# Mutating a minibinder against an IclR family regulator

The starting design was a helical minibinder of 92 residues, set against an IclR family transcriptional regulator from Pasteurellaceae.

Target: MTELKGTDNKATRRVLNVIRALKGYSLGGLSNTEIAERLHESPVNITRALAVLIDEGFAIKLDNGRFALSIQVLQIATAHSNECNSAIDRVHQLNQRIAAGALN

Starting design: MSSRRRRRLSRRERRELARIILREVEKLEKAVKNKSVKEVAQMIDQIINKLGFVNPDLYDFFQEQVEEARHSKRLQRRMLEMIRAQLEPLLQ

Structure prediction before any mutation:
Amino acid sequence: MTELKGTDNKATRRVLNVIRALKGYSLGGLSNTEIAERLHESPVNITRALAVLIDEGFAIKLDNGRFALSIQVLQIATAHSNECNSAIDRVHQLNQRIAAGALN
Amino acid sequence: MSSRRRRRLSRRERRELARIILREVEKLEKAVKNKSVKEVAQMIDQIINKLGFVNPDLYDFFQEQVEEARHSKRLQRRMLEMIRAQLEPLLQ
């Protein structure tokens, strides 16, 4: 009967939801108001969440005053993807050796 | 069964292609001022296609956003910055 319990921390969940809301807006970004509308949150709460994301390097404020995910987020995801691709390459190399042995 | 139609690049081949693409990005970043937005868009399309052979997830990510940048040099510069940032870890 043991499982991990998340605490009921609305502020933490809000920060994560802001990340989700910024998906697809990496170039042009979203305004505080647009994020607040999408998440059904007050602009004050979104401003606080954005401040956390900016302090931690996960979001940036663009020259137009809108907000976007930082390049750091994309680099984290790409590193994961590259690790998966490396594993796939090793499986392909194994299959090629097996196929070569099967052909004589 | 023929795999020649769709050959997967080796890790070394992907790194070399990434290096070539990075040089293209750097040249285009410097030339954006002197090229039309249409010319830059065409060059970005070519860069994104090559990214697909390095990492298909990069192709999907940038292809979804390329239309937004098609007519704006400001957004084209940001897209090039993002592409550069993705290639750097591959060349370590």

The binder's third and fourth helices did most of the gripping. Gln65, Leu75, Arg78 and Met79 gathered around Leu27 in a target loop, while Phe61, Met82, Ala85 and Gln86 lay against a target helix bearing Ile71 and Leu74. Farther along, the binder's Asn55 and Asp57 hydrogen-bonded to target Ser81, and its Arg8 and Arg14 formed salt bridges with target Asp89.

Nothing was measured in a lab: every structure and outcome here was computed.

## K33D

The K33D variant was predicted to bind about as well as the starting design. Neither side chain kept a steady contact with the target from this spot on the first helix, which probably explains why reversing the charge mattered so little. The mutation was not kept.

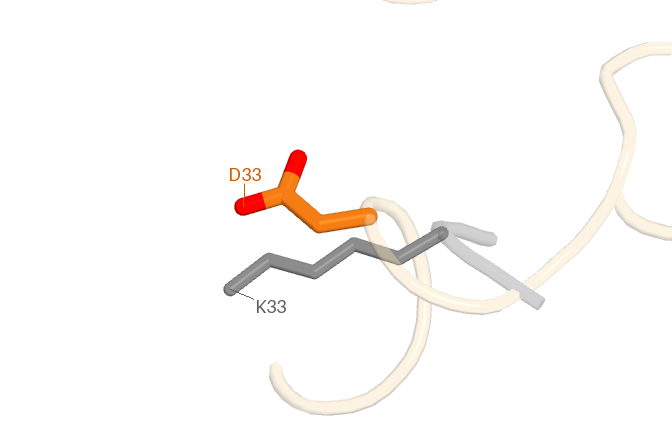
K33D, with no target residue near enough to draw; close-ups show the old side chain in gray, the new one in orange and target residues in blue. In every panel, a dashed line is a polar contact in that particular model; the text follows the consensus of the predictions, so the two can differ.

## D57F

The binder bearing D57F outperformed the running best in the predictions. Aspartate, on the third helix, had offered a hydrogen bond to target Ser81. Phenylalanine instead lay across the target's Leu74, Ala77, Thr78 and Ser81, and the binder's neighboring Leu58 came to rest on Thr78. Covering this largely nonpolar patch with a ring was plausibly worth more than the polar bond. D57F was carried forward.

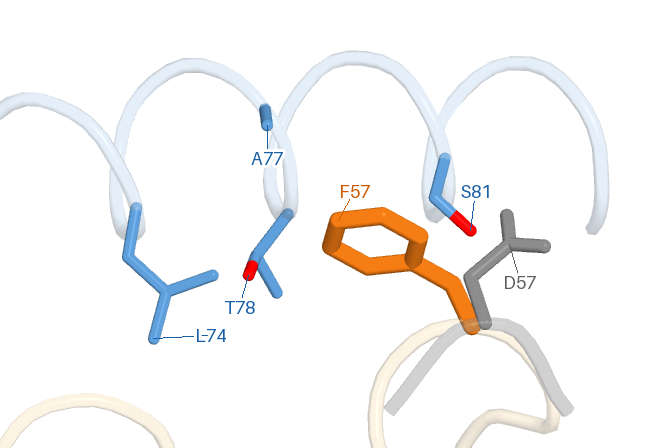
D57F beside target Leu74, Ala77, Thr78 and Ser81.

## P89V

With P89V applied, predicted binding was greatly enhanced. Proline, near the end of the fourth helix, had only grazed target Gln75, whereas valine nestled against Gln75, Thr78 and Ala79. The binder's Ala85 and Gln86 also engaged Gln75 more fully and Glu68 settled on target Leu27, although Asn55 let go of target Asn82 and Phe57 of Thr78.

Valine supplies both a branched nonpolar side chain and the backbone NH that proline lacks, so it may have steadied the helix as well as filling space. It joined the running best.

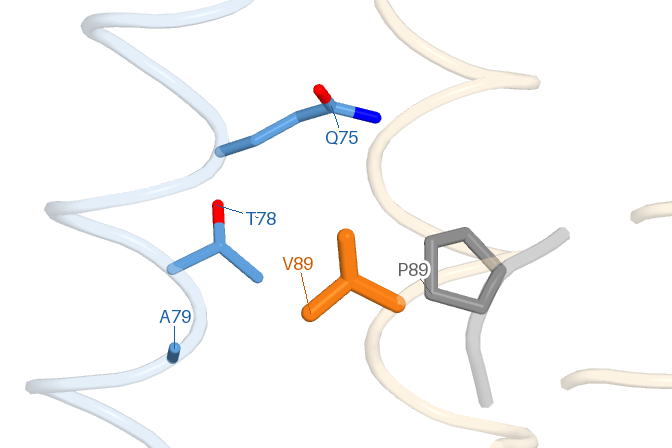
P89V beside target Gln75, Thr78 and Ala79.

## F62E and A85S

Together, F62E and A85S were expected to lower affinity sharply. The binder's Phe62 had rested on target Leu74, but glutamate sat against the loop residues Gly24 and Tyr25. Ser85 still hydrogen-bonded to target Gln75, without alanine's packing. The binder's Phe61 shifted from Leu74 to Leu27, Glu64 picked up Tyr25, and Glu68 lost its hold on the loop.

Stripping aromatic cover from Leu74 was a likely cause, though the two mutations could not be judged separately. Both were dropped.

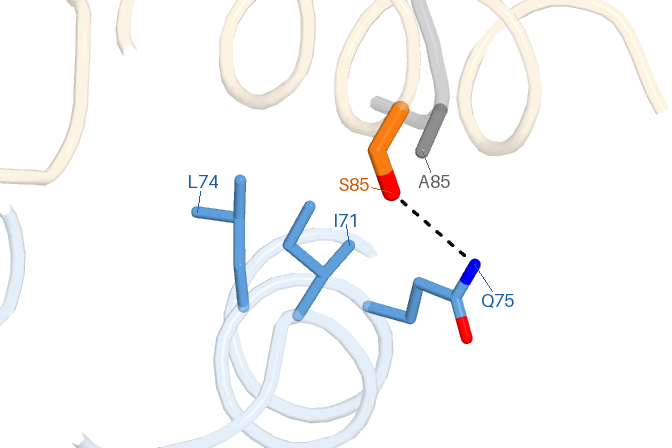
A85S beside target Ile71, Leu74 and Gln75.

## R14Q

In the model, R14Q left the binder just as able to bind. Neutral glutamine gave up the salt bridge from the first helix to target Asp89 and found no replacement, suggesting that this charge pair contributed little. Arg14 stayed.

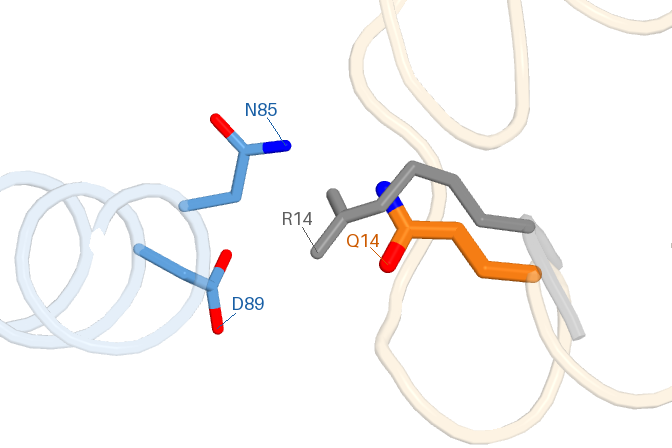
R14Q beside target Asn85 and Asp89.

## K38E and Q65Y

For K38E with Q65Y, the computed verdict was a gain. Position 38, on the second helix, had no lasting target contact with either charge. On the third helix, Gln65 had simply leaned on target Leu27. Tyrosine spread over Gly24, Ser26 and Leu27, hydrogen-bonding to the backbone of the first two and to the Ser26 side chain. The binder's Phe57 also regained target Thr78.

A ring tipped with a hydroxyl suits a loop with exposed backbone, making tyrosine the likelier contributor, but this pair alone could not establish that. Both mutations were carried forward.

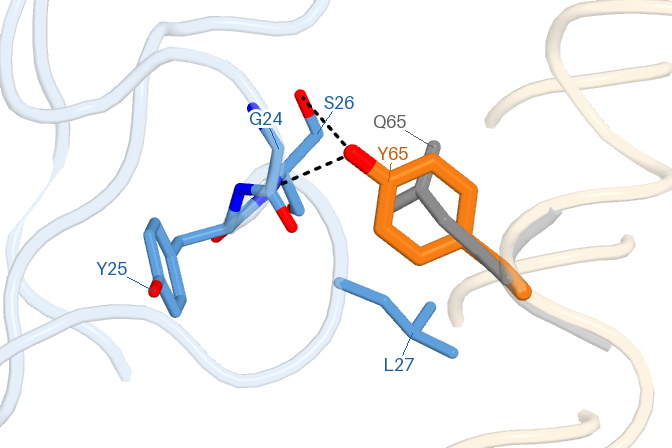
Q65Y beside target Gly24, Tyr25, Ser26 and Leu27.

## Y65L

The Y65L variant was predicted to bind less avidly than the running best. Leucine still touched target Leu27 but lost the packing and hydrogen bonds at Gly24 and Ser26. The binder's Arg78 also lost a hydrogen bond to the Leu27 backbone. This single mutation showed that tyrosine mattered in the model, presumably for its reach and hydroxyl, and Tyr65 was retained.

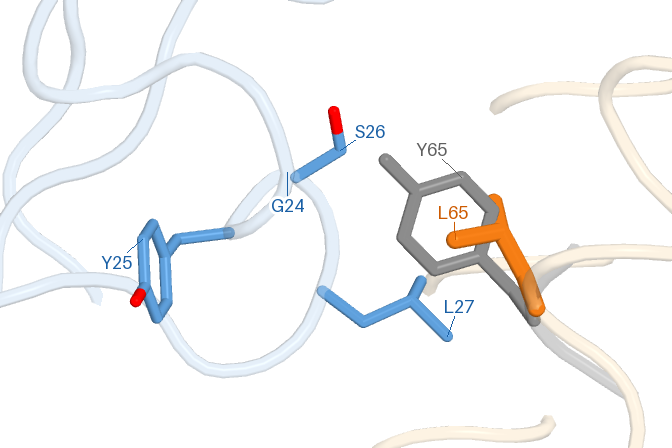
Y65L beside target Gly24, Tyr25, Ser26 and Leu27.

## Y65L and V66Y

The binder bearing Y65L and V66Y fell far short of the running best in the predictions. Leu65 again reached only target Leu27, and position 66 made no stable target contact as valine or tyrosine, so moving the ring one place along did not replace it. Elsewhere, the binder's Leu58 slid from Thr78 to Leu74, Asn55 regained Asn82, and Arg14 and Glu68 parted from Asp89 and Leu27, respectively. The bulky Tyr66 may have disturbed the binder's own packing. Neither mutation was kept.

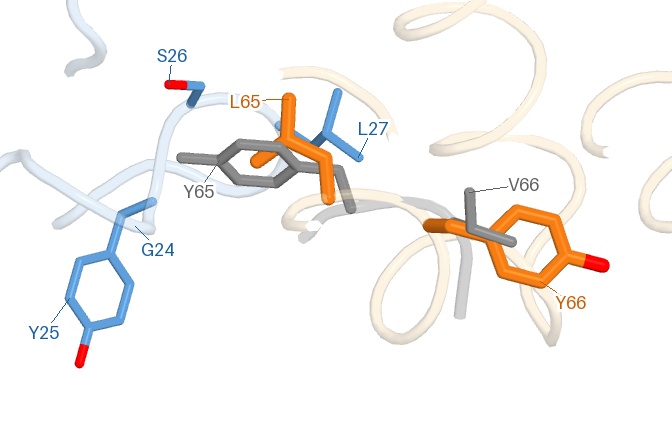
Y65L and V66Y, with target Gly24, Tyr25, Ser26 and Leu27.

## R11P

With R11P applied, binding was predicted to be maintained. Arginine, early in the first helix, had only brushed target Asp89, and proline sat more closely against it. Helices often tolerate proline in their first turn, but the closer contact brought no evident benefit and R11P was set aside.

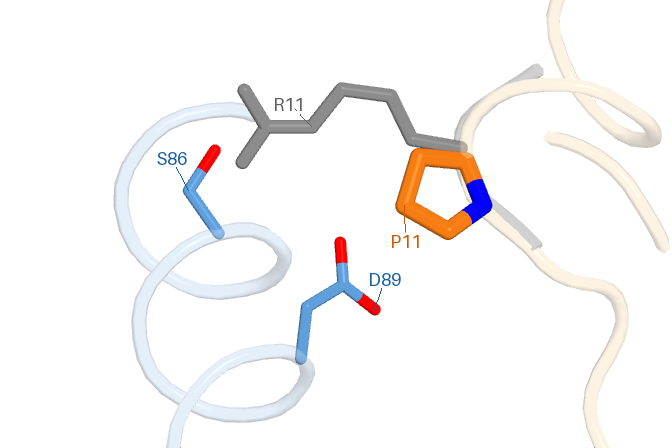
R11P beside target Ser86 and Asp89.

## R11P and I20E

R11P and I20E together were expected to leave affinity intact. This time proline merely skimmed target Asp89, as arginine had, so its closer fit was not consistent. Position 20, also on the first helix, stayed out of the interface with either side chain. The running best was unchanged.

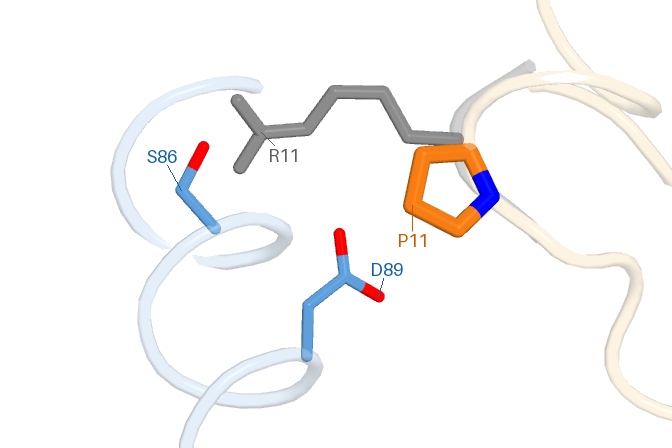
R11P, from the pair with I20E, beside target Ser86 and Asp89.

## E16A and Y65L

The variant with E16A and Y65L was modelled as less able to bind. Position 16 on the first helix had no regular target partner before or after. Leu65 gave up Gly24 and Ser26, while the binder's Arg78 traded a backbone hydrogen bond at target Leu27 for one at Leu69. The result resembled Y65L alone, pointing to the missing tyrosine. The pair was dropped.

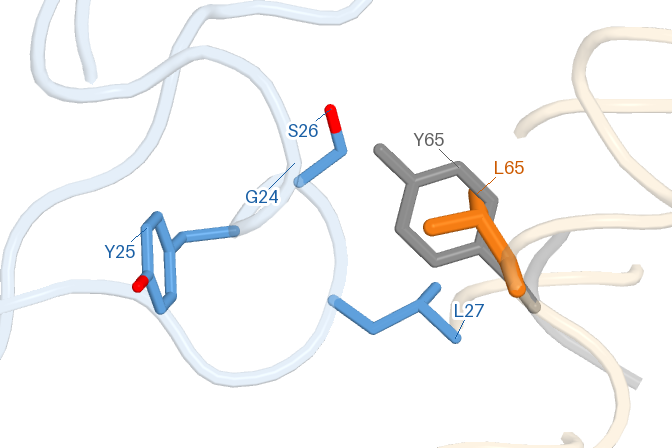
Y65L, from the pair with E16A, beside target Gly24, Tyr25, Ser26 and Leu27.

## A31S and Q86A

For A31S with Q86A, the computed verdict was neutral. Position 31 on the first helix remained outside the interface. On the fourth helix, Gln86 had rested against target Leu74 and Gln75 and hydrogen-bonded to Thr78 and the Gln75 backbone. Alanine kept only Leu74, which the binder's Met82 now also touched, perhaps offsetting the loss. Neither mutation was adopted.

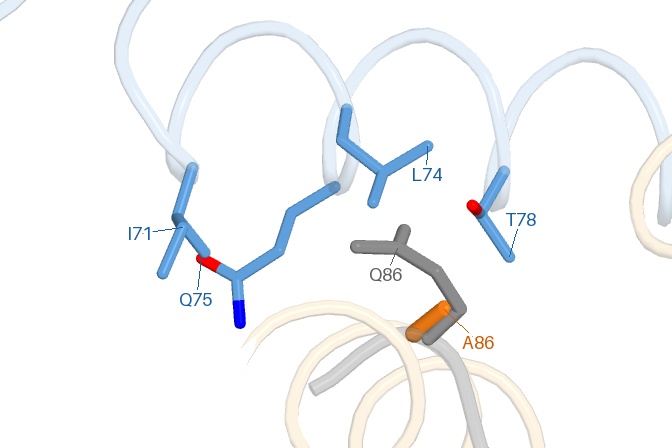
Q86A, from the pair with A31S, beside target Ile71, Leu74, Gln75 and Thr78.

## S2N

The S2N variant was predicted to bind about as well as the running best. It exchanged one small polar residue for another in the binder's N-terminal tail, where neither held on to the target. Ser2 stayed.

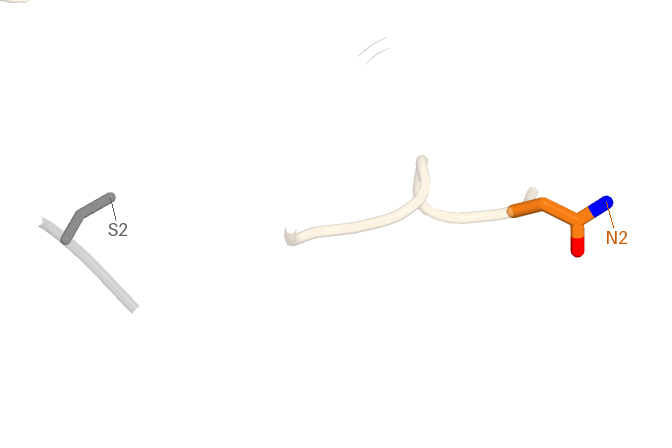
S2N, with the old binder laid onto the new pose and no target residue near enough to draw.

## L75K

The binder bearing L75K was predicted to underperform the running best by a wide margin. Lysine still lay against target Leu27, but the binder's Arg78 lost its hydrogen bond to that residue's backbone, and Ala85, farther along the fourth helix, lost its contacts with Gln75. A charged side chain probably fitted poorly in the nonpolar cluster around Leu27 and unsettled the helix. Leu75 was retained.

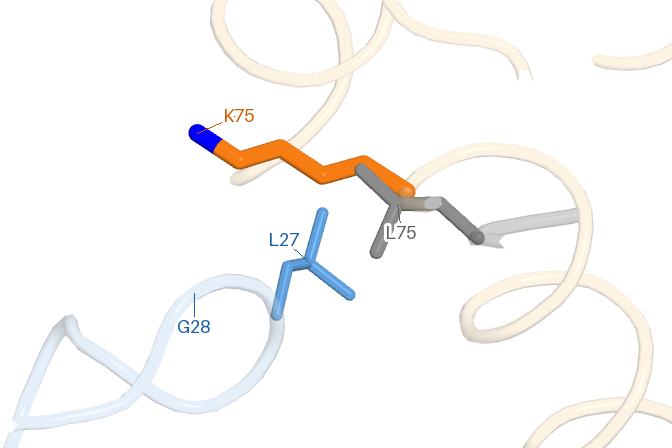
L75K beside target Leu27 and Gly28.

## K30R and Y65L

With K30R and Y65L applied, predicted binding was greatly reduced. Position 30 on the first helix kept its positive charge and had no persistent target contact either way. Leu65 once more held only target Leu27. The contacts did not explain why the drop exceeded that of Y65L alone. Both mutations were discarded.

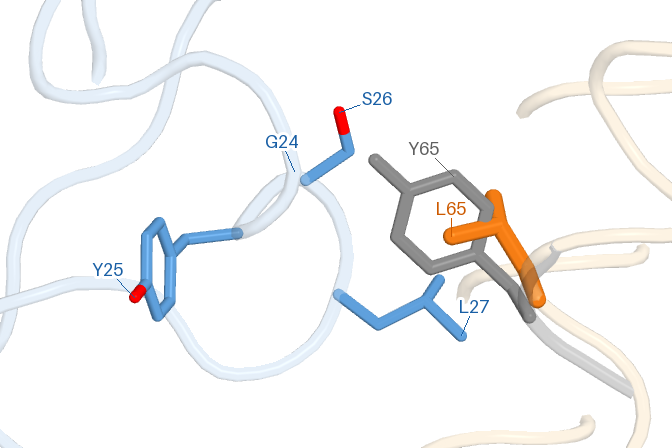
Y65L, from the pair with K30R, beside target Gly24, Tyr25, Ser26 and Leu27.

## Q86A

Q86A alone was expected to leave affinity intact. Alanine again kept target Leu74 while giving up Gln75 and Thr78, and the binder's Met82 again reached Leu74. Glutamine's hydrogen bonds therefore seemed dispensable, but removing them offered no advantage, and Gln86 stayed.

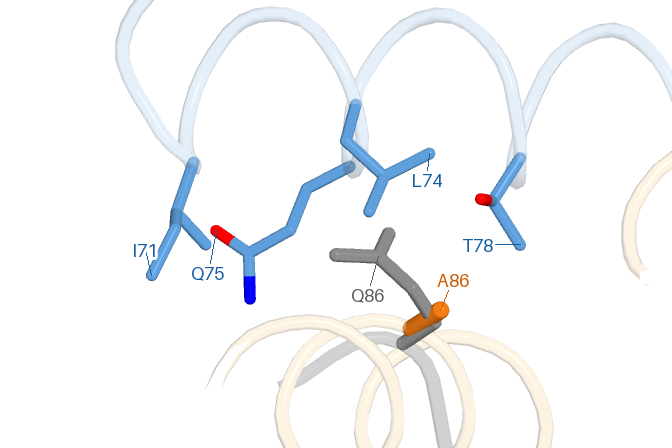
Q86A beside target Ile71, Leu74, Gln75 and Thr78.

## What this target wants from a binder

The overall best design carried K38E, D57F, Q65Y and P89V. It was predicted to bind far better than the start, with a confidently modelled interface.

Final design: MSSRRRRRLSRRERRELARIILREVEKLEKAVKNKSVEEVAQMIDQIINKLGFVNPFLYDFFQEYVEEARHSKRLQRRMLEMIRAQLEVLLQ

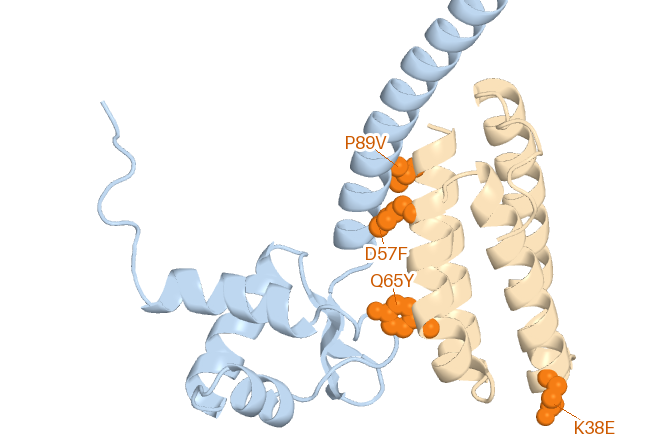
The final complex, with the target in pale blue, the binder in pale orange and side chains that differ from the start as orange spheres.

Along the target helix from Leu74 to Ser81, the predictions favor nonpolar cover: an aromatic ring at binder position 57 and a compact residue such as valine at 89, alongside Phe61, Phe62 and Ala85. At the target's Gly24 to Leu27 loop, they favor tyrosine at binder position 65, able both to pack and to hydrogen-bond, and an uncharged, hydrophobic residue at 75.

They argue against leucine at 65, lysine at 75, and making 62 and 85 polar together. The binder's Arg14 salt bridge and Gln86 hydrogen bonds each appeared optional, and mutations away from the interface showed no benefit of their own.